# Varying a helical minibinder against RecX

The target is the regulatory protein RecX from Caldanaerobacter subterraneus subsp. tengcongensis. The site spans several helices and neighbouring loops, with a mix of aromatic, polar and charged side chains.

Target sequence: MLITRIIKREKSSKYDVFIDGEYAFTCDAETFFMLGIEEGKEITSEQYKYYVNYIEAKEAKNHAFRLLSRKMLTEKQLADKLKLKGFSEEAIGEAVSKAKEYDYVNDENYAKFFVEEKMQSLYSRRRIYYELLKRGVEKEIIEKVLESIYPHEKEVEVIRQIVEKKKNSHREIQKLKKYLYTNGFEIENIEKALNLT

Starting binder, 90 residues: GLTFEQQIAKVRRMLREVTDEEGENRIIIRLRMIAYTSGNRRKVRAFRRFQRELDREQRAARRAGASERELRRLFKRLVRGVVRDLIRAA

Backbone model:
Amino acid sequence: MLITRIIKREKSSKYDVFIDGEYAFTCDAETFFMLGIEEGKEITSEQYKYYVNYIEAKEAKNHAFRLLSRKMLTEKQLADKLKLKGFSEEAIGEAVSKAKEYDYVNDENYAKFFVEEKMQSLYSRRRIYYELLKRGVEKEIIEKVLESIYPHEKEVEVIRQIVEKKKNSHREIQKLKKYLYTNGFEIENIEKALNLT
Amino acid sequence: GLTFEQQIAKVRRMLREVTDEEGENRIIIRLRMIAYTSGNRRKVRAFRRFQRELDREQRAARRAGASERELRRLFKRLVRGVVRDLIRAA
Repeated sequence: MLITRIIKREKSSKYDVFIDGEYAFTCDAETFFMLGIEEGKEITSEQYKYYVNYIEAKEAKNHAFRLLSRKMLTEKQLADKLKLKGFSEEAIGEAVSKAKEYDYVNDENYAKFFVEEKMQSLYSRRRIYYELLKRGVEKEIIEKVLESIYPHEKEVEVIRQIVEKKKNSHREIQKLKKYLYTNGFEIENIEKALNLT
Repeated sequence: GLTFEQQIAKVRRMLREVTDEEGENRIIIRLRMIAYTSGNRRKVRAFRRFQRELDREQRAARRAGASERELRRLFKRLVRGVVRDLIRAA
């Protein structure tokens, strides 16, 4: 395989590389010089695969860090977003592994922050549990975090806050009890908060 | 894990060495981590304000034709600001 043409893009410091007269790939200046890419260089199929894999892995990592700079994500959410972008499973695995190594993605930290925020928004423990599951957090992590930050005693207090806010709107205890149950609050905690036991 | 002071020191080192978008993204991620794992709502608000300011000011500077060097100076200034806010919120 022969590198036949290289076009340096003026605006982005990127290089378009042509092999055997056809467009092959685009890379940044750091990668271009690191890989020793030059016109007239003959490369093997193994060298070509190495170049493409190196470029894709770097692009996946850079995109992962861009996503994480914009929003805290779970490991699953990060992997899913990279898959939607079209990266290979190998490139996704490497990018997620790097993010984990640097602690840029951490499902326990995500769960802690999520529980804190949703508890303040008066979500039930059950609702929080299933939303974290949907986001790909392992159940053992969810259970650990809920027990630490949002124990049943705190859910009783959250229910009391809801009851206080609804005093002028909900006059019948059965309607209030149904509302709370429908929103995922545990029956025992509802009864404690309403003094029904 | 690193203490709050160690995390801030790491951000300051990263800021001195940053040369590209990847480095800027890494600084932002660490600042979010410091704020969001703190258990301190004032730190979370400080980070969210910083992120809004950064987005707004970078967009305005790009529309005005700012160079990469000017954009990096803007980034560094705003990061120094939120570092101060995080320390004061402690």

Every structure and binding effect described here is predicted by computation, not measured. The binder faces the site with its second and third helices. Each step mutates the current lead, the best binder so far, and its mutations carry forward only if the variant takes over.

## The surface around target S69 and the flank near E117

Step 1, I29→E/R32→S/R48→A, scores far below the starting design. Beforehand, binder I29 nestles among target F65, L68, S69 and Y104. Binder R32 hydrogen-bonds to the backbone of target S69 and R70 while lying along K71 and M72, and binder R48 forms a salt bridge with target E117. The variant has no reliable placement. A charge in a largely hydrophobic patch is plausibly costly, as is losing the arginines, but these effects cannot be separated.

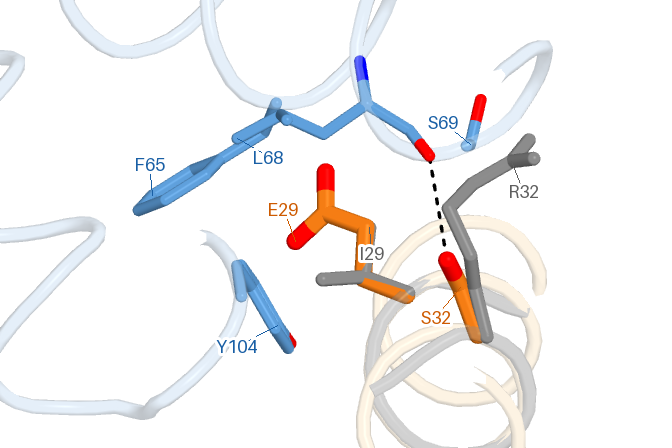
R32→S and I29→E near target F65, L68, S69 and Y104, with the old binder laid onto the new pose, old side chains gray, new ones orange and target residues blue. Throughout, dashed lines are the polar contacts of just the one model drawn; the description keeps to bonds found in a majority of the models.

Step 2, Q51→H, scores level with the current lead. Histidine keeps glutamine's hydrogen bond to the backbone of target S69 and also leans on R70, so either polar side chain appears to serve. Glutamine stays.

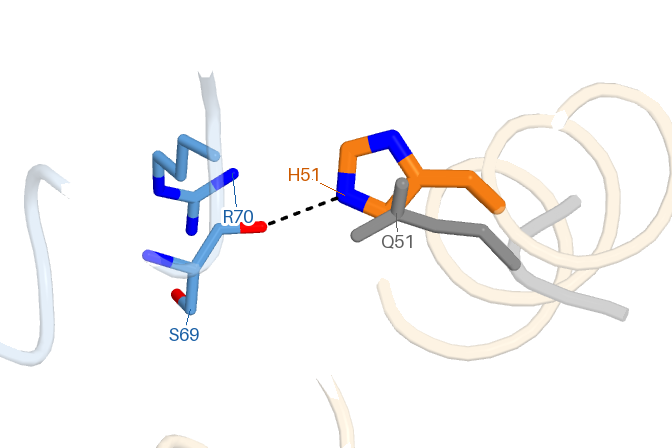
Q51→H beside target S69 and R70.

With R32→D, step 3 falls far below the current lead. The model can no longer place the binder with confidence. Arginine can reach backbone carbonyls around target S69 and R70 and donate hydrogen bonds to them. Aspartate is short, negative and unable to donate, which probably explains the drop.

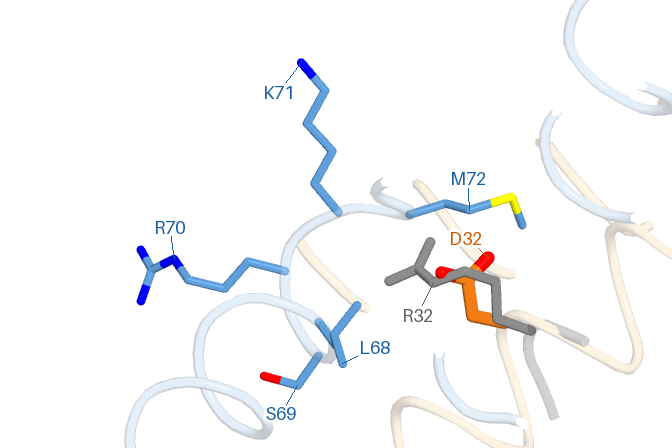
R32→D with target L68, S69, R70, K71 and M72.

Step 4 makes R41→T/R48→Y and scores below the current lead. Binder R41 gives up its hydrogen bond to target Q120, binder R48 gives up its salt bridge to target E117, and neither replacement finds a lasting partner. Long, positive side chains seem to suit this acidic flank, though each mutation's share is unknown.

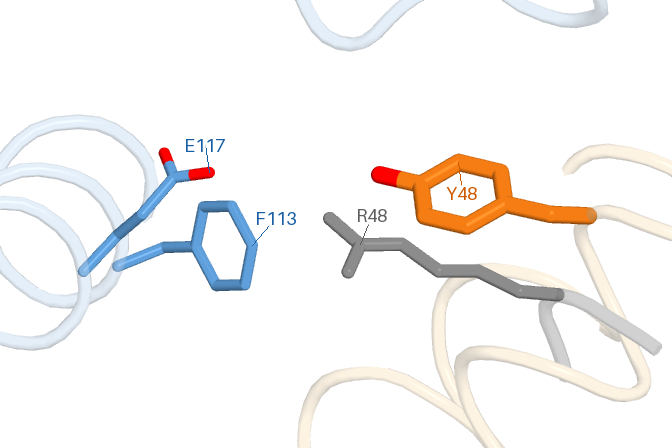
R48→Y near target F113 and E117.

I28→T, in step 5, scores about even with the current lead and is not kept. Both side chains rest against target S69, suggesting that this contact tolerates a smaller, more polar residue.

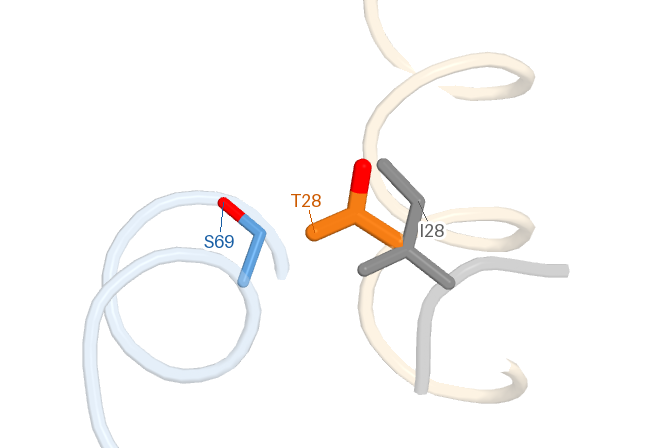
I28→T next to target S69.

In step 6, N25→A lands below the current lead. Asparagine hydrogen-bonds to target S69, whereas alanine offers only a methyl group against target F65. The salt bridge from binder E21 to target R66 also disappears. The lost polar contacts are the likely cost.

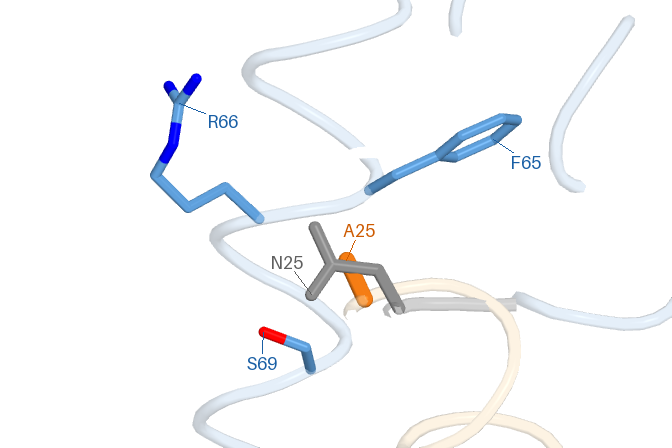
N25→A among target F65, R66 and S69.

## The M72 and F113 patch and the charged edges

Step 7, Y36→V, scores far above the current lead and replaces it. Tyrosine and valine both sit against target M72 and F113, a nonpolar pair compatible with either a ring or a branched aliphatic group. Since the partners are unchanged, the contacts do not explain the gain.

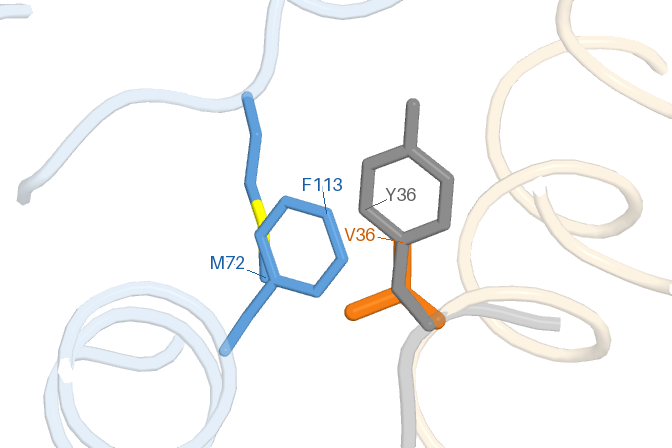
Y36→V against target M72 and F113.

Step 8, E21→D/R48→K, scores far below the current lead. At binder position 21, the shorter aspartate loses the salt bridge to target R66, while lysine at 48 keeps the one to target E117. Binder E22 switches from target K61 to R66. Binder R26 loses its contact with target F65 and its hydrogen bond to Y104, and ends up near the like charge of target K61. Charge-preserving mutations can thus rearrange their neighbours, although neither can be blamed alone.

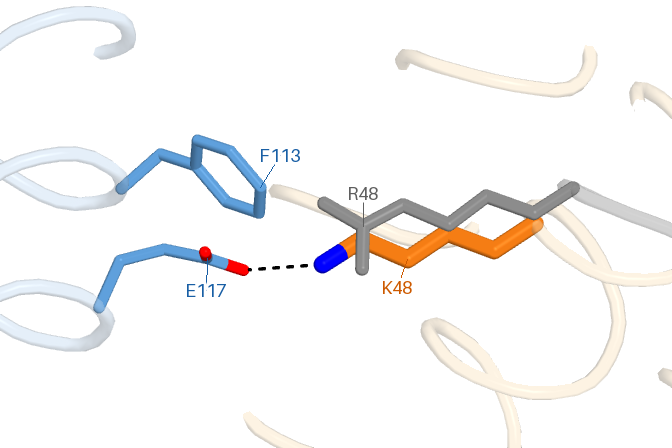
R48→K near target F113 and E117.

## The aromatic patch at F65 and Y104 and its neighbours

N25→A/R26→H/V36→Y puts step 9 above the current lead, and all three mutations carry forward. Binder H26 keeps arginine's contacts with target F65 and Y104, including the hydrogen bond to Y104, and also reaches Y102. Binder R30 now hydrogen-bonds to target Y104 too. Binder A25 only grazes target F65 and S69, and binder Y36 keeps valine's partners.

Histidine is a plausible source of the gain, since its ring suits aromatic neighbours and the other mutations run against steps 6 and 7. It is never tested alone, so this remains an inference.

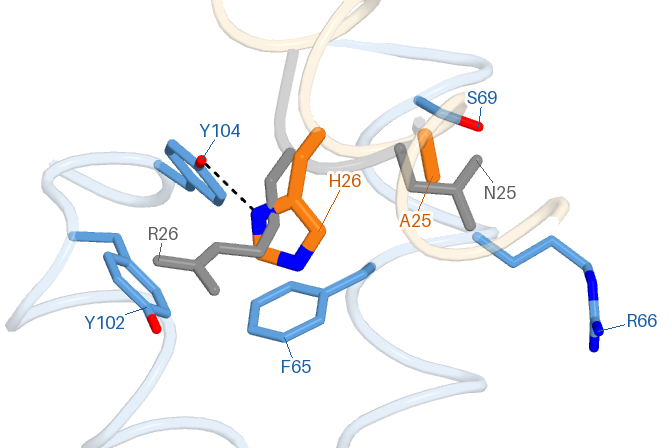
R26→H and N25→A with target F65, R66, S69, Y102 and Y104.

Step 10 combines I29→F/R32→E/Q51→I and comes in far below the current lead. The binder shifts, and its bulkier F29 loses touch with target F65. Binder E32 holds no stable contact where arginine bonds to the backbone of target L68, S69 and R70. Binder I51 meets target R70, but its side chain cannot hydrogen-bond to S69. The acid at position 32 echoes step 3, though all three mutations may contribute.

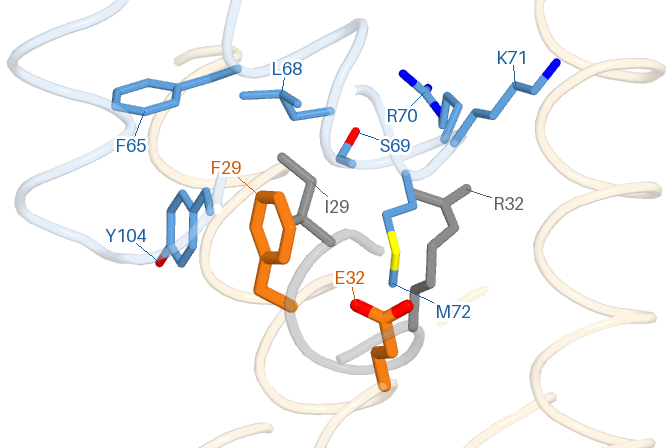
I29→F and R32→E with target F65, L68 through M72, and Y104.

For H26→V/Q51→Y, step 11, the score is far below the current lead's. Valine still touches target F65 and Y104 but loses Y102 and the hydrogen bond to Y104. Tyrosine merely brushes target S69 and R70, without glutamine's backbone bond. Lost hydrogen bonding at either position could account for the drop.

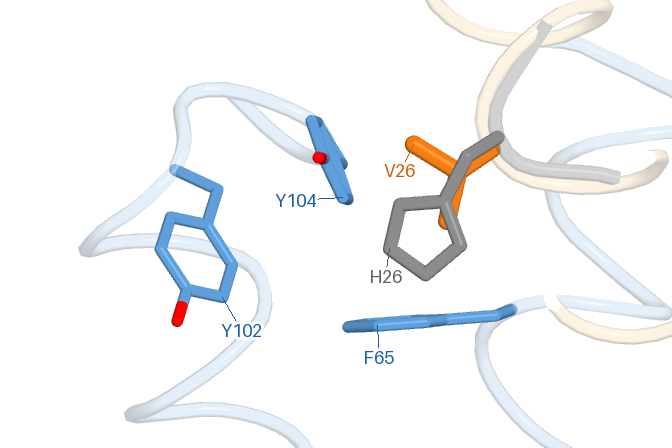
H26→V beside target F65, Y102 and Y104.

Step 12, A25→D/A64→R, scores slightly above the current lead and takes its place. Where alanine makes little contact, aspartate forms a salt bridge with target R66 and a hydrogen bond with S69. Salt bridges also appear from binder E21 to target R66 and from binder R41 to target E117. Like the alanine it replaces, binder R64 has no lasting target contact, making D25 the likelier, though unproven, contributor.

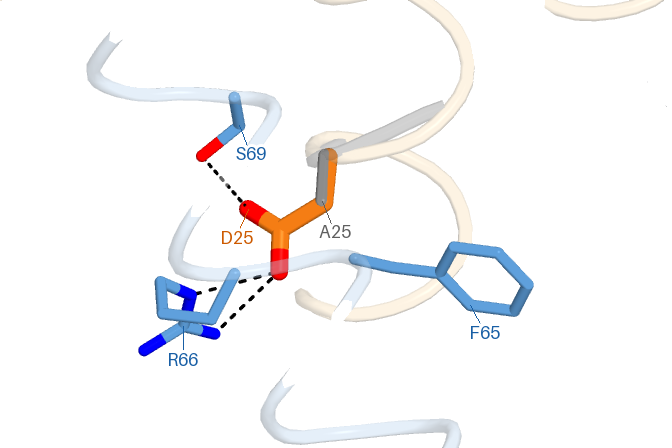
A25→D among target F65, R66 and S69.

## The K71 and M72 loop and its surroundings

In step 13, I28→S/R32→M/V44→M scores below the current lead. Binder S28 retains the contact with target S69. Binder M32 lies along target R70, K71 and M72 but lacks arginine's backbone hydrogen bonds. Binder M44 only skims target F113, where valine sits closely, and the salt bridges to target E117 vanish. Length alone may be insufficient at position 32, but the other mutations cloud that reading.

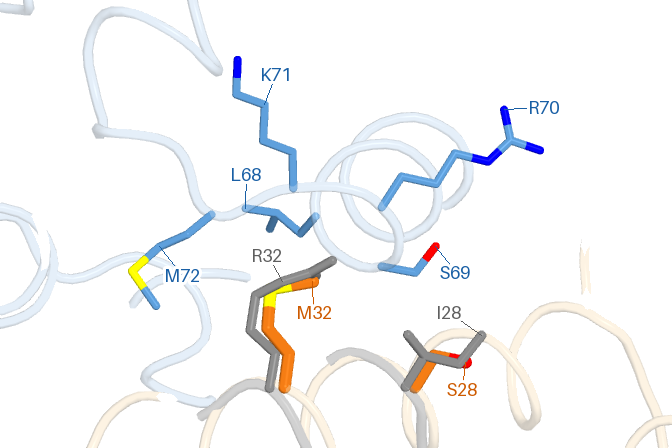
R32→M and I28→S with target L68 through M72.

Y36→I leaves step 14 on a par with the current lead, so tyrosine stays. Isoleucine covers the same target residues, M72 and F113. Its resemblance to valine cautions against reading step 7 as a general preference for smaller, branched residues, although the surrounding sequence now differs.

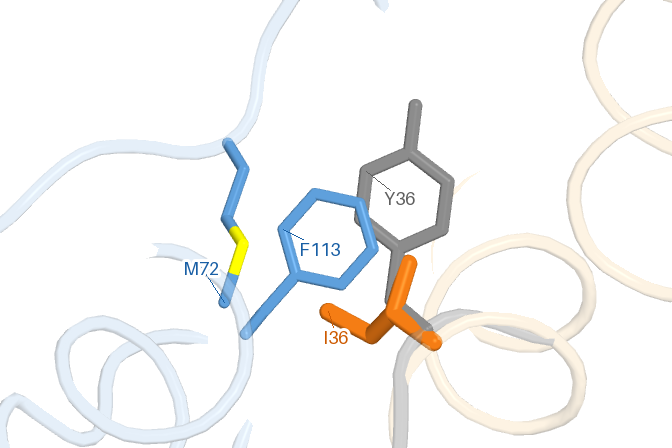
Y36→I against target M72 and F113.

Step 15, E21→D/Q51→H/R64→A, scores about the same as the current lead and is not kept. Binder D21 trades a salt bridge for a faint contact with target R66. Binder H51 preserves the backbone bond to target S69 and adds contact with R70, while binder position 64 still has no stable partner. E21→D is tolerated in this combination, perhaps because binder D25 now also pairs with target R66.

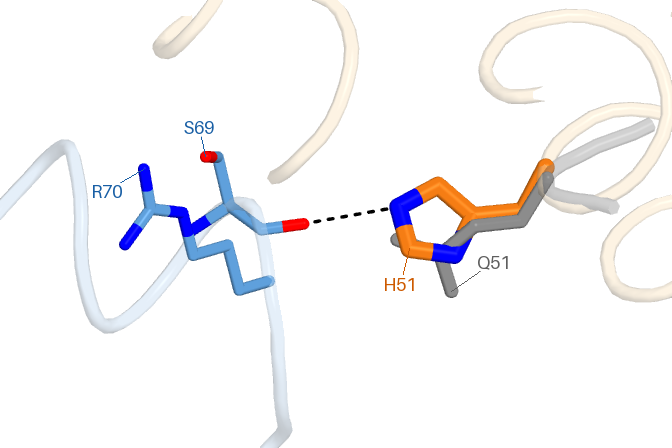
Q51→H beside target S69 and R70.

## The whole interface

The best design is the one from step 12. It differs from the start by N25→D/R26→H/A64→R, scores far above it and has a confidently predicted interface.

Final sequence: GLTFEQQIAKVRRMLREVTDEEGEDHIIIRLRMIAYTSGNRRKVRAFRRFQRELDREQRAARRRGASERELRRLFKRLVRGVVRDLIRAA

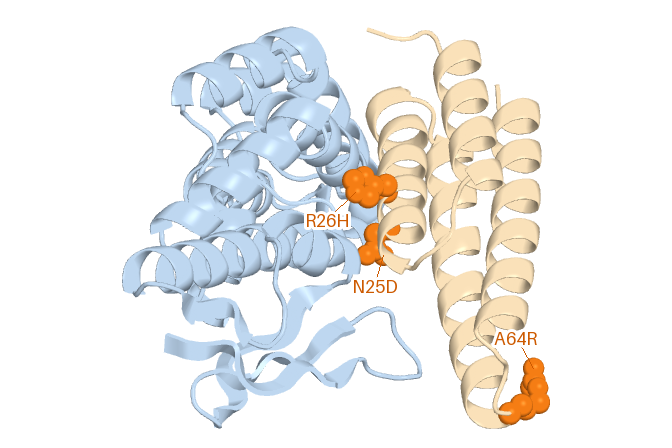
The final complex, with the target pale blue, the binder pale orange and side chains that differ from the start as orange spheres.

On the binder's second helix, the predictions favor arginine at 32, donating hydrogen bonds to the target backbone from L68 to R70. The best design surrounds it with isoleucine at 29 in the hydrophobic patch, histidine at 26 among the target's aromatics, and aspartate at 25 facing target R66 and S69. Position 36 suits a hydrophobic side chain against target M72 and F113. Valine scores far above tyrosine there in the starting sequence but is untested in the final one.

On the third helix, the predictions favor arginines at 41 and 48 near target E117, and glutamine or histidine at 51 for the target backbone. Binder position 28 tolerates threonine, and position 64 appears to matter little. Above all, they argue against an acid at 32. With less certainty, because those mutations come in groups, they also argue against charge or extra bulk at 29, lost hydrogen bonds at 26 and 51, and removing the positive charges that face target E117.